# Mutating a minibinder against a Capnocytophaga AAA domain-containing protein

The target was an AAA domain-containing protein from Capnocytophaga, or possibly one domain of it.

Target sequence: MKVIHIQGAQNTGKTTLCNRIDEWLLNNRIYELQQLISSRKSGQNSSIKEIIKIEVIKKILPHNDFYAVYDIQFSTGGNKRVIINTLSDCNTITEFENFYNNNKNNGYDVFITTIRNGNTPQKVIKEFYEKELKSINLPTKPNGIINLNKNPITNVVESYAMLYYEFISLFEKLI

Starting binder sequence: MRELSVTYIYEKEFTEEMLEEFIKYLKEYIKSLPGKQIVNRRLEFLKNGKKHSVSYTATKDDLEAIKEFYEELKKLI

Here is the predicted structure of the unmutated complex.
Amino acid sequence: MKVIHIQGAQNTGKTTLCNRIDEWLLNNRIYELQQLISSRKSGQNSSIKEIIKIEVIKKILPHNDFYAVYDIQFSTGGNKRVIINTLSDCNTITEFENFYNNNKNNGYDVFITTIRNGNTPQKVIKEFYEKELKSINLPTKPNGIINLNKNPITNVVESYAMLYYEFISLFEKLI
Amino acid sequence: MRELSVTYIYEKEFTEEMLEEFIKYLKEYIKSLPGKQIVNRRLEFLKNGKKHSVSYTATKDDLEAIKEFYEELKKLI
């Protein structure tokens, strides 16, 4: 299982980025952000494989938060199982653990979770997945971190486009 | 053609306001969907403490399919 942190202080846009990731997984593009990224001379070759089938279980939470499991079939064959947690509060960890365990089936390929810097919920979420990774002698460090605290938000749309592109590049390497 | 199946779960009493917000959300998603697509949607919710679900398969993944889904959900709340 590969782990991606969406990391930042309270109200830095972690839930908003998770909703854009959900939109990308469901329709294989973000409408305006892909146009903004493609208009820049990046010169980067992306080989994002086409998604041909998705099965989703999405638990709707207040304030645009959610838990979701995605069973994704790619055009190249093979299936990947992705789980997203958008809440980093300690009061919701038991509810997330129930959702995680009830939908685990044959395990998860990628776990995407929000993380608040330097708080107790961050430690509880980390301990939750680290126990599983330790049991199979895998590293307990996340495979990638998207840090929302490092960039001052001068243009909300453009700032999220860059973070979203960073996420896609990371996710493509891990999936 | 891509196939999408989504189960949406509300673990609380489902209100008319929540239905209106959910339908608005679906209308925004349909505007962003690429090409021809098969979509299966299921909504699970509580009414008077009892679990309900409504589902449909869209060969009509347009505003008319959402309107039919809305009318079925409204009968249950």

All structures and outcomes described here were predicted by a model, and none was measured.

1. The first design changed the binder's Arg2→Leu and Val6→Trp. Arg2, in a loop, had hydrogen-bonded to the backbone of target Leu26 and rested against target Asn27, Ile51 and Ile52. Val6, in the first strand, had touched target Val56. Predicted binding was far weaker, and the starting sequence remained the running best. The model could not place the mutant reliably. Tryptophan may have been too bulky, and leucine cannot make arginine's side-chain hydrogen bonds, but the two effects were not separated.

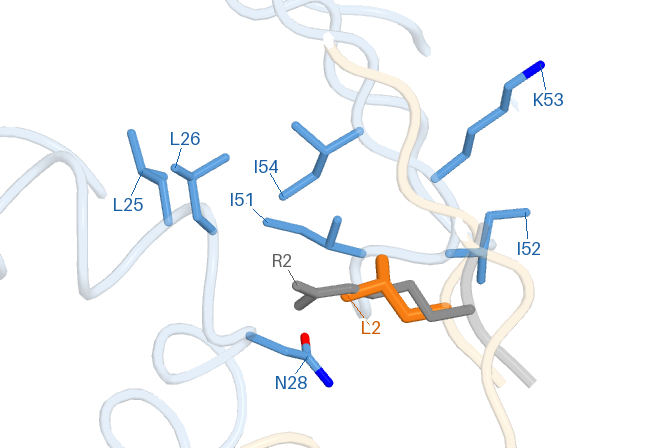
Arg2→Leu near target Leu26, Ile51 and Ile52, with the old side chain in gray, the new one in orange and target residues in blue. Throughout, dashed lines are the polar contacts of just the one model drawn; some don't hold up in repeat predictions, and the text doesn't count them.

2. Next came Val6→Ile, at the contact with target Val56, and Lys12→Glu, at a loop position with no lasting target contact. The modelled interface improved, and this became the running best. Ile6 still met Val56, while Glu12 stayed clear. Binder Ile9 gained target Ile57, and binder Phe22 and Tyr25 reached target Ile60, although some contacts of binder residues 9 to 11 were lost. Isoleucine's extra carbon may have filled the hydrophobic site better, but the charge reversal could also have helped.

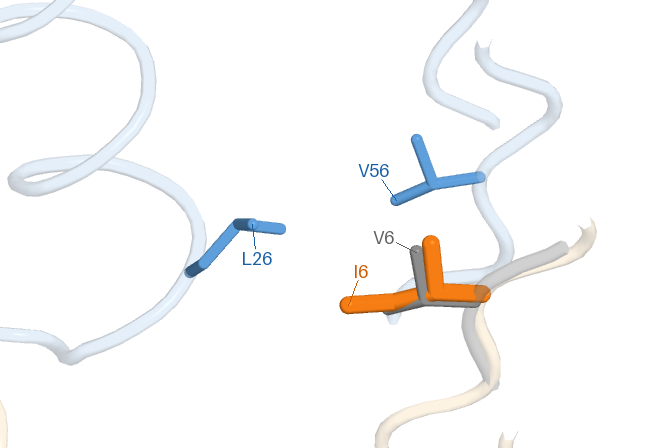
Val6→Ile beside target Leu26 and Val56.

3. Ile6→Tyr was paired with Tyr29→Leu. Ile6 had lain against target Val56, and Tyr29, in the first helix, against target Leu26. Predicted binding was greatly reduced, with no trustworthy placement of the binder. As in design 1, an aromatic ring at position 6 may have been too large, though it again came with another mutation.

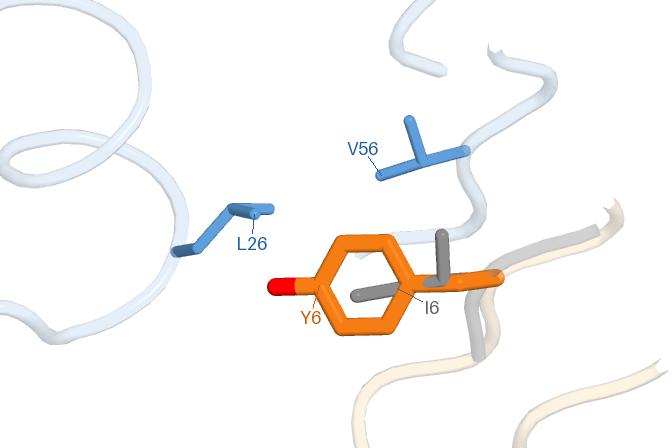
Ile6→Tyr overlaid on the earlier design's pose, with target Leu26 and Val56.

4. This design combined Ile6→Ser, opposite target Val56, with Glu11→Thr, at a loop residue that had formed a salt bridge with target Lys59. Predicted binding was weaker. Ser6 only grazed Val56, and Thr11 touched Lys59 without a charge to pair with it. The contacts gained in design 2 also disappeared, while others formed along the strand. Losing either hydrophobic bulk or the salt bridge could explain the decline.

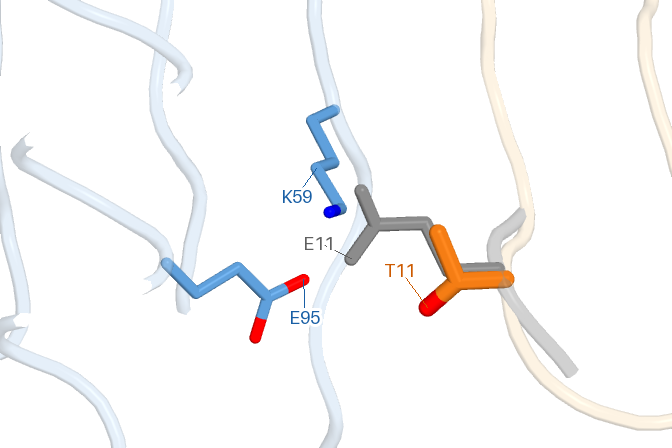
Glu11→Thr near target Lys59 and Glu95, with the old binder overlaid on the new pose.

5. Ser5→Ile and Leu33→Gln followed. Ser5 had made backbone hydrogen bonds with target Ile54 and Val56, and Leu33, in a loop, had touched target Glu23 and Asn27. Predicted binding was stronger, so both mutations entered the running best. Ile5 kept the backbone bonds and leaned on target Glu55, Gln33 retained only Glu23, and binder Glu3 gained a salt bridge with target Lys53. Isoleucine favors strands and may have steadied the pairing, while glutamine plausibly suited its polar surroundings.

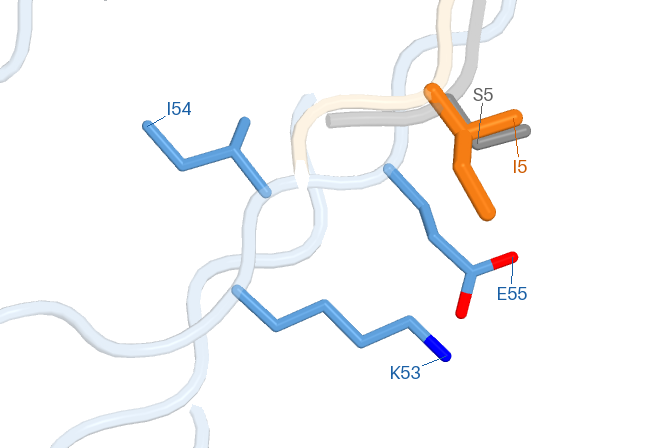
Ser5→Ile alongside target Lys53, Ile54 and Glu55.

6. Arg2→Asp and Ile5→Arg were tried together. Arg2 had touched target Asn28 and hydrogen-bonded to the backbone of target Ile51, while Ile5 had rested on target Glu55. Predicted binding was essentially unchanged, and neither mutation was kept. Asp2 made a backbone hydrogen bond with target Ile52. Arg5 preserved the strand pairing and the Glu55 contact, but formed no salt bridge. Both positions appeared to have some latitude, unless a gain masked a loss.

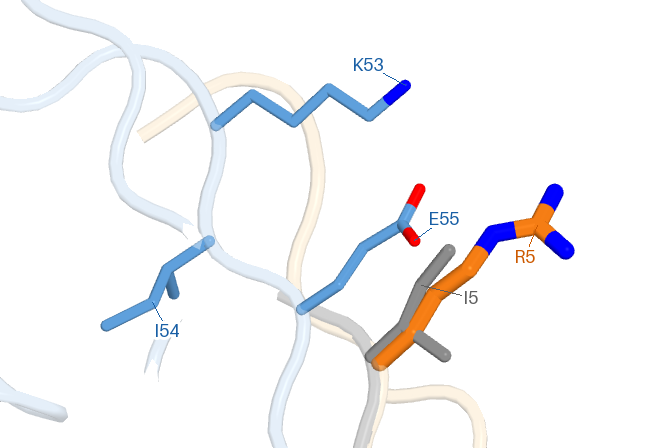
Ile5→Arg alongside target Lys53, Ile54 and Glu55.

7. Leu4→Ile altered a strand residue lying against target Ile54, and Ser32→Asn a helix residue that only brushed target Glu23. The pair was predicted to be beneficial and joined the running best. Ile4 reached target Leu26 as well as Ile54, and Asn32 lightly touched target Glu23 and Arg29. Binder Pro34 settled against target Asn27, while Gln33 left Glu23. Isoleucine's branching may have fitted the hydrophobic patch better, although Asn32 could share the credit.

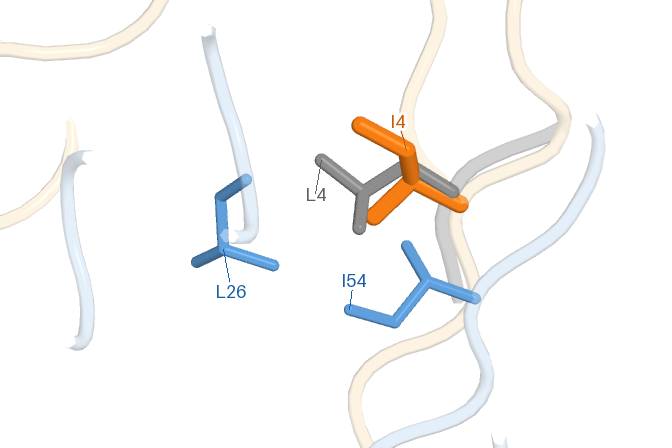
Leu4→Ile with target Leu26 and Ile54.

8. The next mutations were Ile4→Pro and Phe22→Tyr. Ile4 had contacted target Leu26 and Ile54, and Phe22, in the first helix, target Ile60. Predicted binding fell sharply, and the model found no convincing arrangement of the complex. Proline lacks a backbone NH and tends to distort strands, making it the likelier cause. A new hydroxyl near the hydrophobic Ile60 may also have been costly.

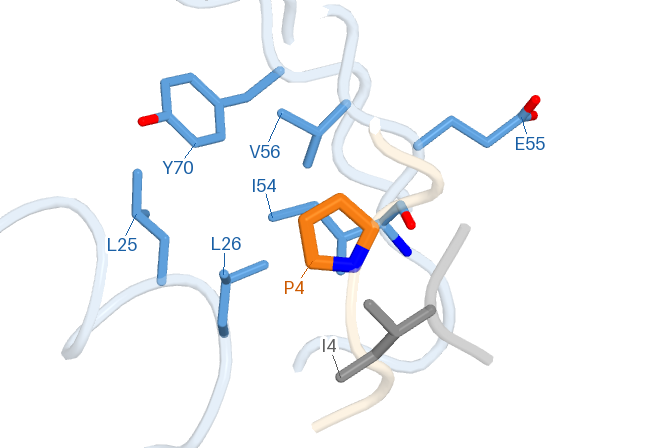
Ile4→Pro overlaid on the earlier design's pose, with target Leu26, Ile54 and Val56.

9. Arg2→Trp came with Ile5→Gln. Arg2 had hydrogen-bonded to target Asn28 and the backbones of target Leu25 and Ile51, and Ile5 had touched target Glu55. The modelled interface deteriorated. Trp2 spread across target Leu26, Asn27, Asn28, Ile51, Ile52 and Ile54, but made none of those hydrogen bonds. Gln5 kept its backbone pairing and lost Glu55. Broader contact at position 2 apparently did not make up for what was given away.

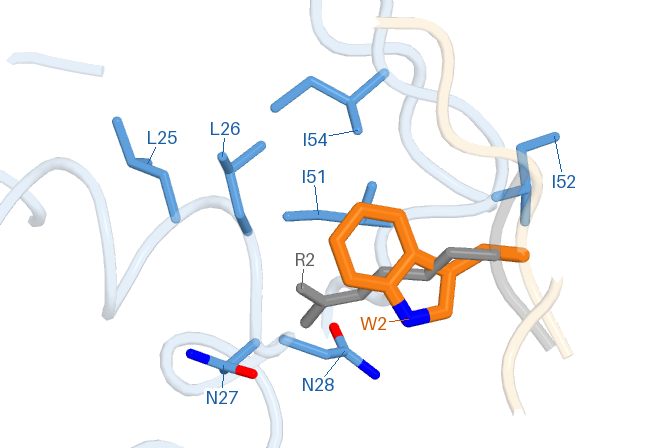
Arg2→Trp among target Leu25, Leu26, Asn28, Ile51 and Ile52.

10. This design carried Ile9→Gly and Glu11→Asp. Ile9 had rested on target Ile57 and made a backbone hydrogen bond with target Lys58, while Glu11 had paired with target Lys59. Predicted binding was much weaker. Gly9 and Asp11 only skimmed Lys58 and Lys59, respectively. Glycine removed a hydrophobic side chain and probably loosened the strand's end, which may have put the salt bridge beyond the shorter acid's reach.

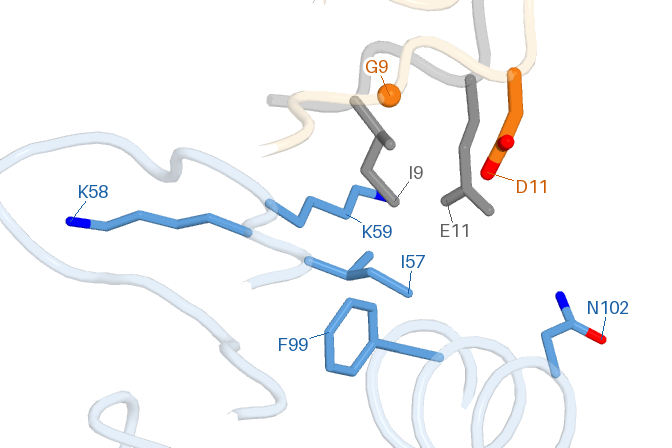
Ile9→Gly and Glu11→Asp near target Ile57, Lys58 and Lys59.

11. Ile9→Lys, at the contact with target Ile57, was combined with Asn32→Ser, which reverted a residue lightly touching target Glu23 and Arg29. Predicted binding was reduced. Lys9 kept both Ile57 and the backbone bond to target Lys58, and Ser32 brushed only Glu23. Binder Glu11 lost its salt bridge with target Lys59, and binder Pro34 left target Asn27. A positive charge so near the target's lysines may have been unfavorable.

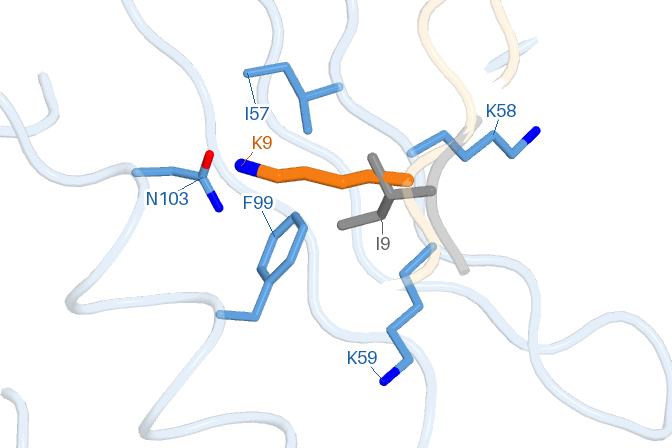
Ile9→Lys near target Ile57, Lys58, Lys59 and Phe99.

12. Glu3→Val was tested with Ile9→Met. Glu3 had lain against target Lys53 and made backbone hydrogen bonds with target Ile52 and Ile54, and Ile9 had touched target Ile57. The combination was predicted to be deleterious. Both new residues preserved the old contacts, which therefore explained little, although binder Pro34 again left target Asn27. Perhaps the negative charge near Lys53 mattered, or flexible methionine supported the strand less well.

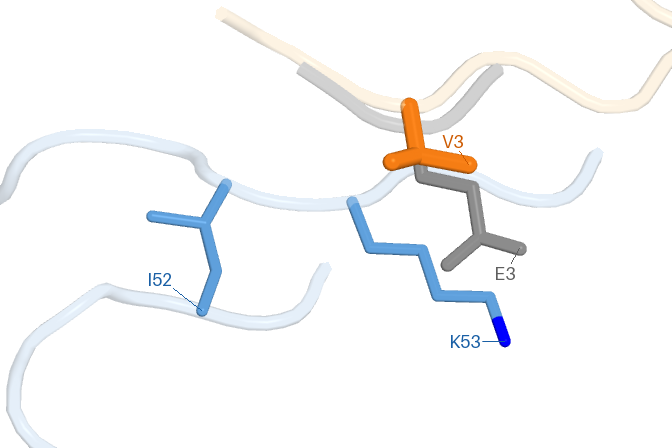
Glu3→Val beside target Ile52 and Lys53.

13. Here the mutations were Tyr8→Gln and Glu11→Asp. Tyr8, in the strand, had covered target Lys58 and Ile60, and Glu11 had paired with target Lys59. The modelled interface deteriorated severely. Asp11 held the salt bridge this time, but Gln8 touched only Ile60. Binder Ile4, Ile6 and Ile9 lost target Ile54, Val56 and Ile57, respectively, despite new contacts near the strand's end. This suggested that the tyrosine ring had helped seat the whole strand, though Asp11 could have contributed to the shift.

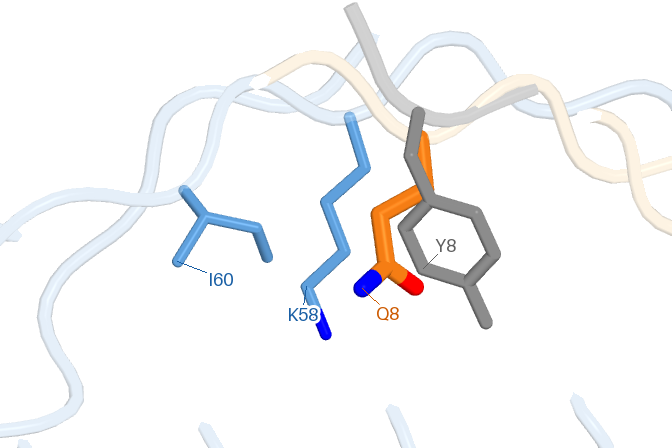
Tyr8→Gln with target Lys58 and Ile60.

14. Glu3→Arg reversed the charge next to target Lys53, while Gln33→Leu restored the original residue where glutamine had grazed target Asn27. Predicted binding was weaker. Arg3 kept the backbone pairing but put its positive charge close to Lys53, and Leu33 made no persistent target contact. Repulsion was a plausible cause, although the reversion may have added to it.

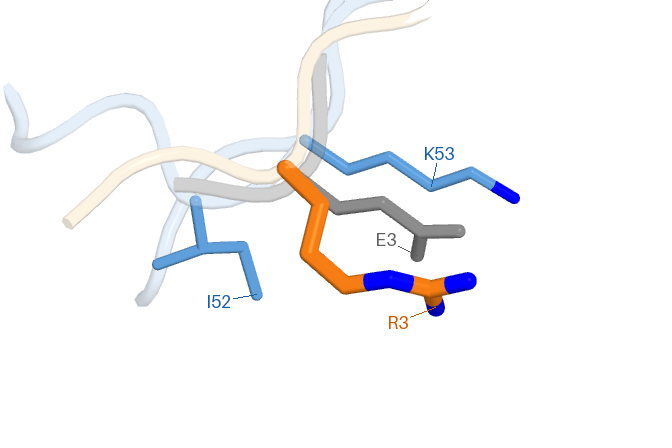
Glu3→Arg beside target Ile52 and Lys53.

15. Glu11→Ser, at the salt bridge with target Lys59, was paired with Gln33→Leu, on the fringe of target Asn27. These mutations were predicted to be deleterious. Ser11 and Leu33 made only faint contact with those partners, and binder Ile6 lost touch with target Leu26. As in design 4, the missing acid offered a likely explanation, but Leu33 had now appeared in two declines as well.

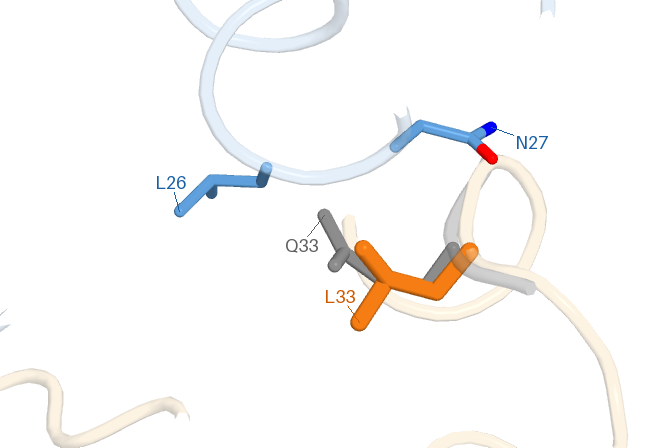
Gln33→Leu near target Leu26 and Asn27.

16. Glu3→Asp shortened the acid lying against target Lys53. It came with Tyr29→Val, where tyrosine had hydrogen-bonded to target Asp22 and touched target Leu26. The pair was predicted to be neutral, and the running best stood. Asp3 kept glutamate's contacts, while Val29 gave up tyrosine's and only brushed target Asn28. Either acid seemed acceptable at position 3. Tyr29 looked dispensable here, pointing to Tyr6 as the likelier trouble in design 3.

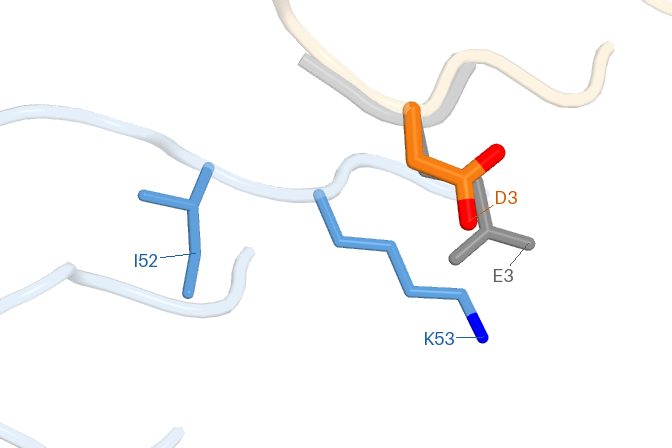
Glu3→Asp beside target Ile52 and Lys53.

17. Ile9→Asp and Gln33→Tyr replaced residues that had rested on target Ile57 and grazed target Asn27, respectively. Predicted binding dropped steeply. Asp9 kept the backbone bond to target Lys58 but lost Ile57. Tyr33 met target Glu23, and binder Pro34 left Asn27. Aspartate is short, charged and poorly suited to strands, so it was probably a weak substitute for isoleucine at this hydrophobic contact.

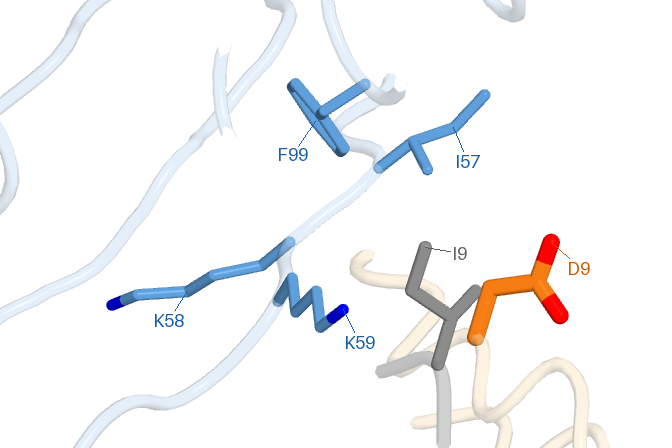
Ile9→Asp near target Ile57, Lys58, Lys59 and Phe99.

18. Glu3→Trp and Ile5→Asn changed the strand residues facing target Lys53 and Glu55. Predicted binding was far weaker. Both kept their backbone bonds and side-chain contacts, and Asn5 even added a hydrogen bond to Glu55, so the contacts did not account for the result. Loss of the acid and asparagine's low preference for strands were possible causes.

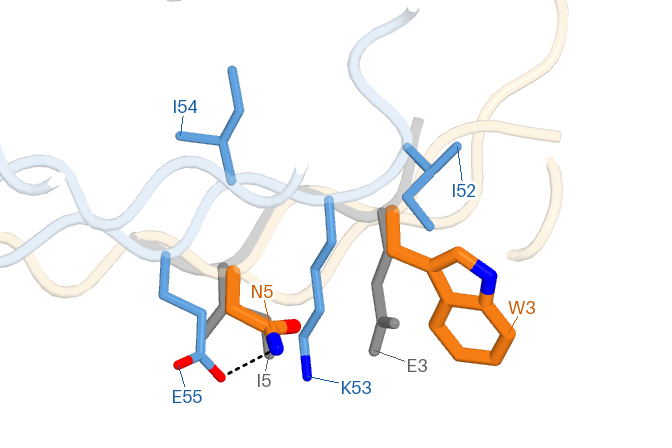
Glu3→Trp and Ile5→Asn along target Ile52, Lys53, Ile54 and Glu55.

The overall best was design 7, which carried Leu4→Ile, Ser5→Ile, Val6→Ile, Lys12→Glu, Ser32→Asn and Leu33→Gln. Its predicted binding was far stronger than that of the starting binder, and its interface was modelled with confidence.

Final binder sequence: MREIIITYIYEEEFTEEMLEEFIKYLKEYIKNQPGKQIVNRRLEFLKNGKKHSVSYTATKDDLEAIKEFYEELKKLI

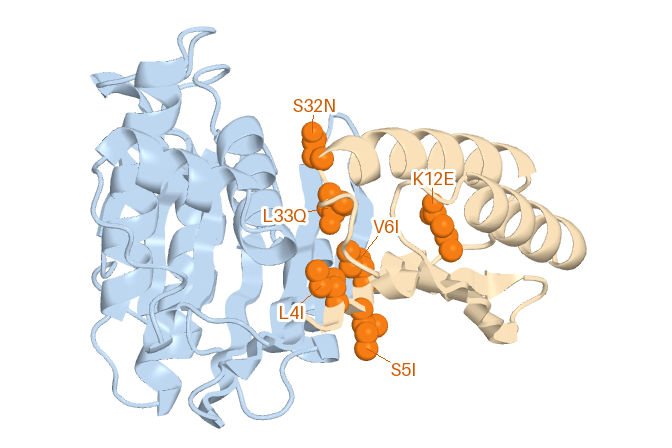
The final complex, with the target in pale blue, the binder in pale orange and side chains that differ from the start as orange spheres.

Because mutations always came in pairs, the preferences at single positions are inferences. The predictions favor a binder strand that pairs with target residues 52 to 58 through the backbone of binder positions 3, 5, 7 and 9. Along it, they favor isoleucine at 4 and 6 against target Leu26, Ile54 and Val56, at 5 beside target Glu55, and at 9 against target Ile57. They also favor binder Tyr8 over target Lys58 and Ile60, an acid at 3 near target Lys53, and glutamate at 11 to pair with target Lys59.

Around the strand, the best model used binder Arg2 for hydrogen bonds, Phe22 and Tyr25 to cover target Ile60, and Pro34 to meet target Asn27, with polar residues at 32 and 33. Binder Arg2 and Tyr29 could each be replaced in one pairing without a net predicted cost.

The predictions argue against proline or glycine in the strand, aromatic rings or serine at 6, charge at 9, and losing the ring at 8 or the acids at 3 and 11. Extra contacts alone were a poor guide, and the model generally preferred side chains that suited both the strand and the target residue opposite.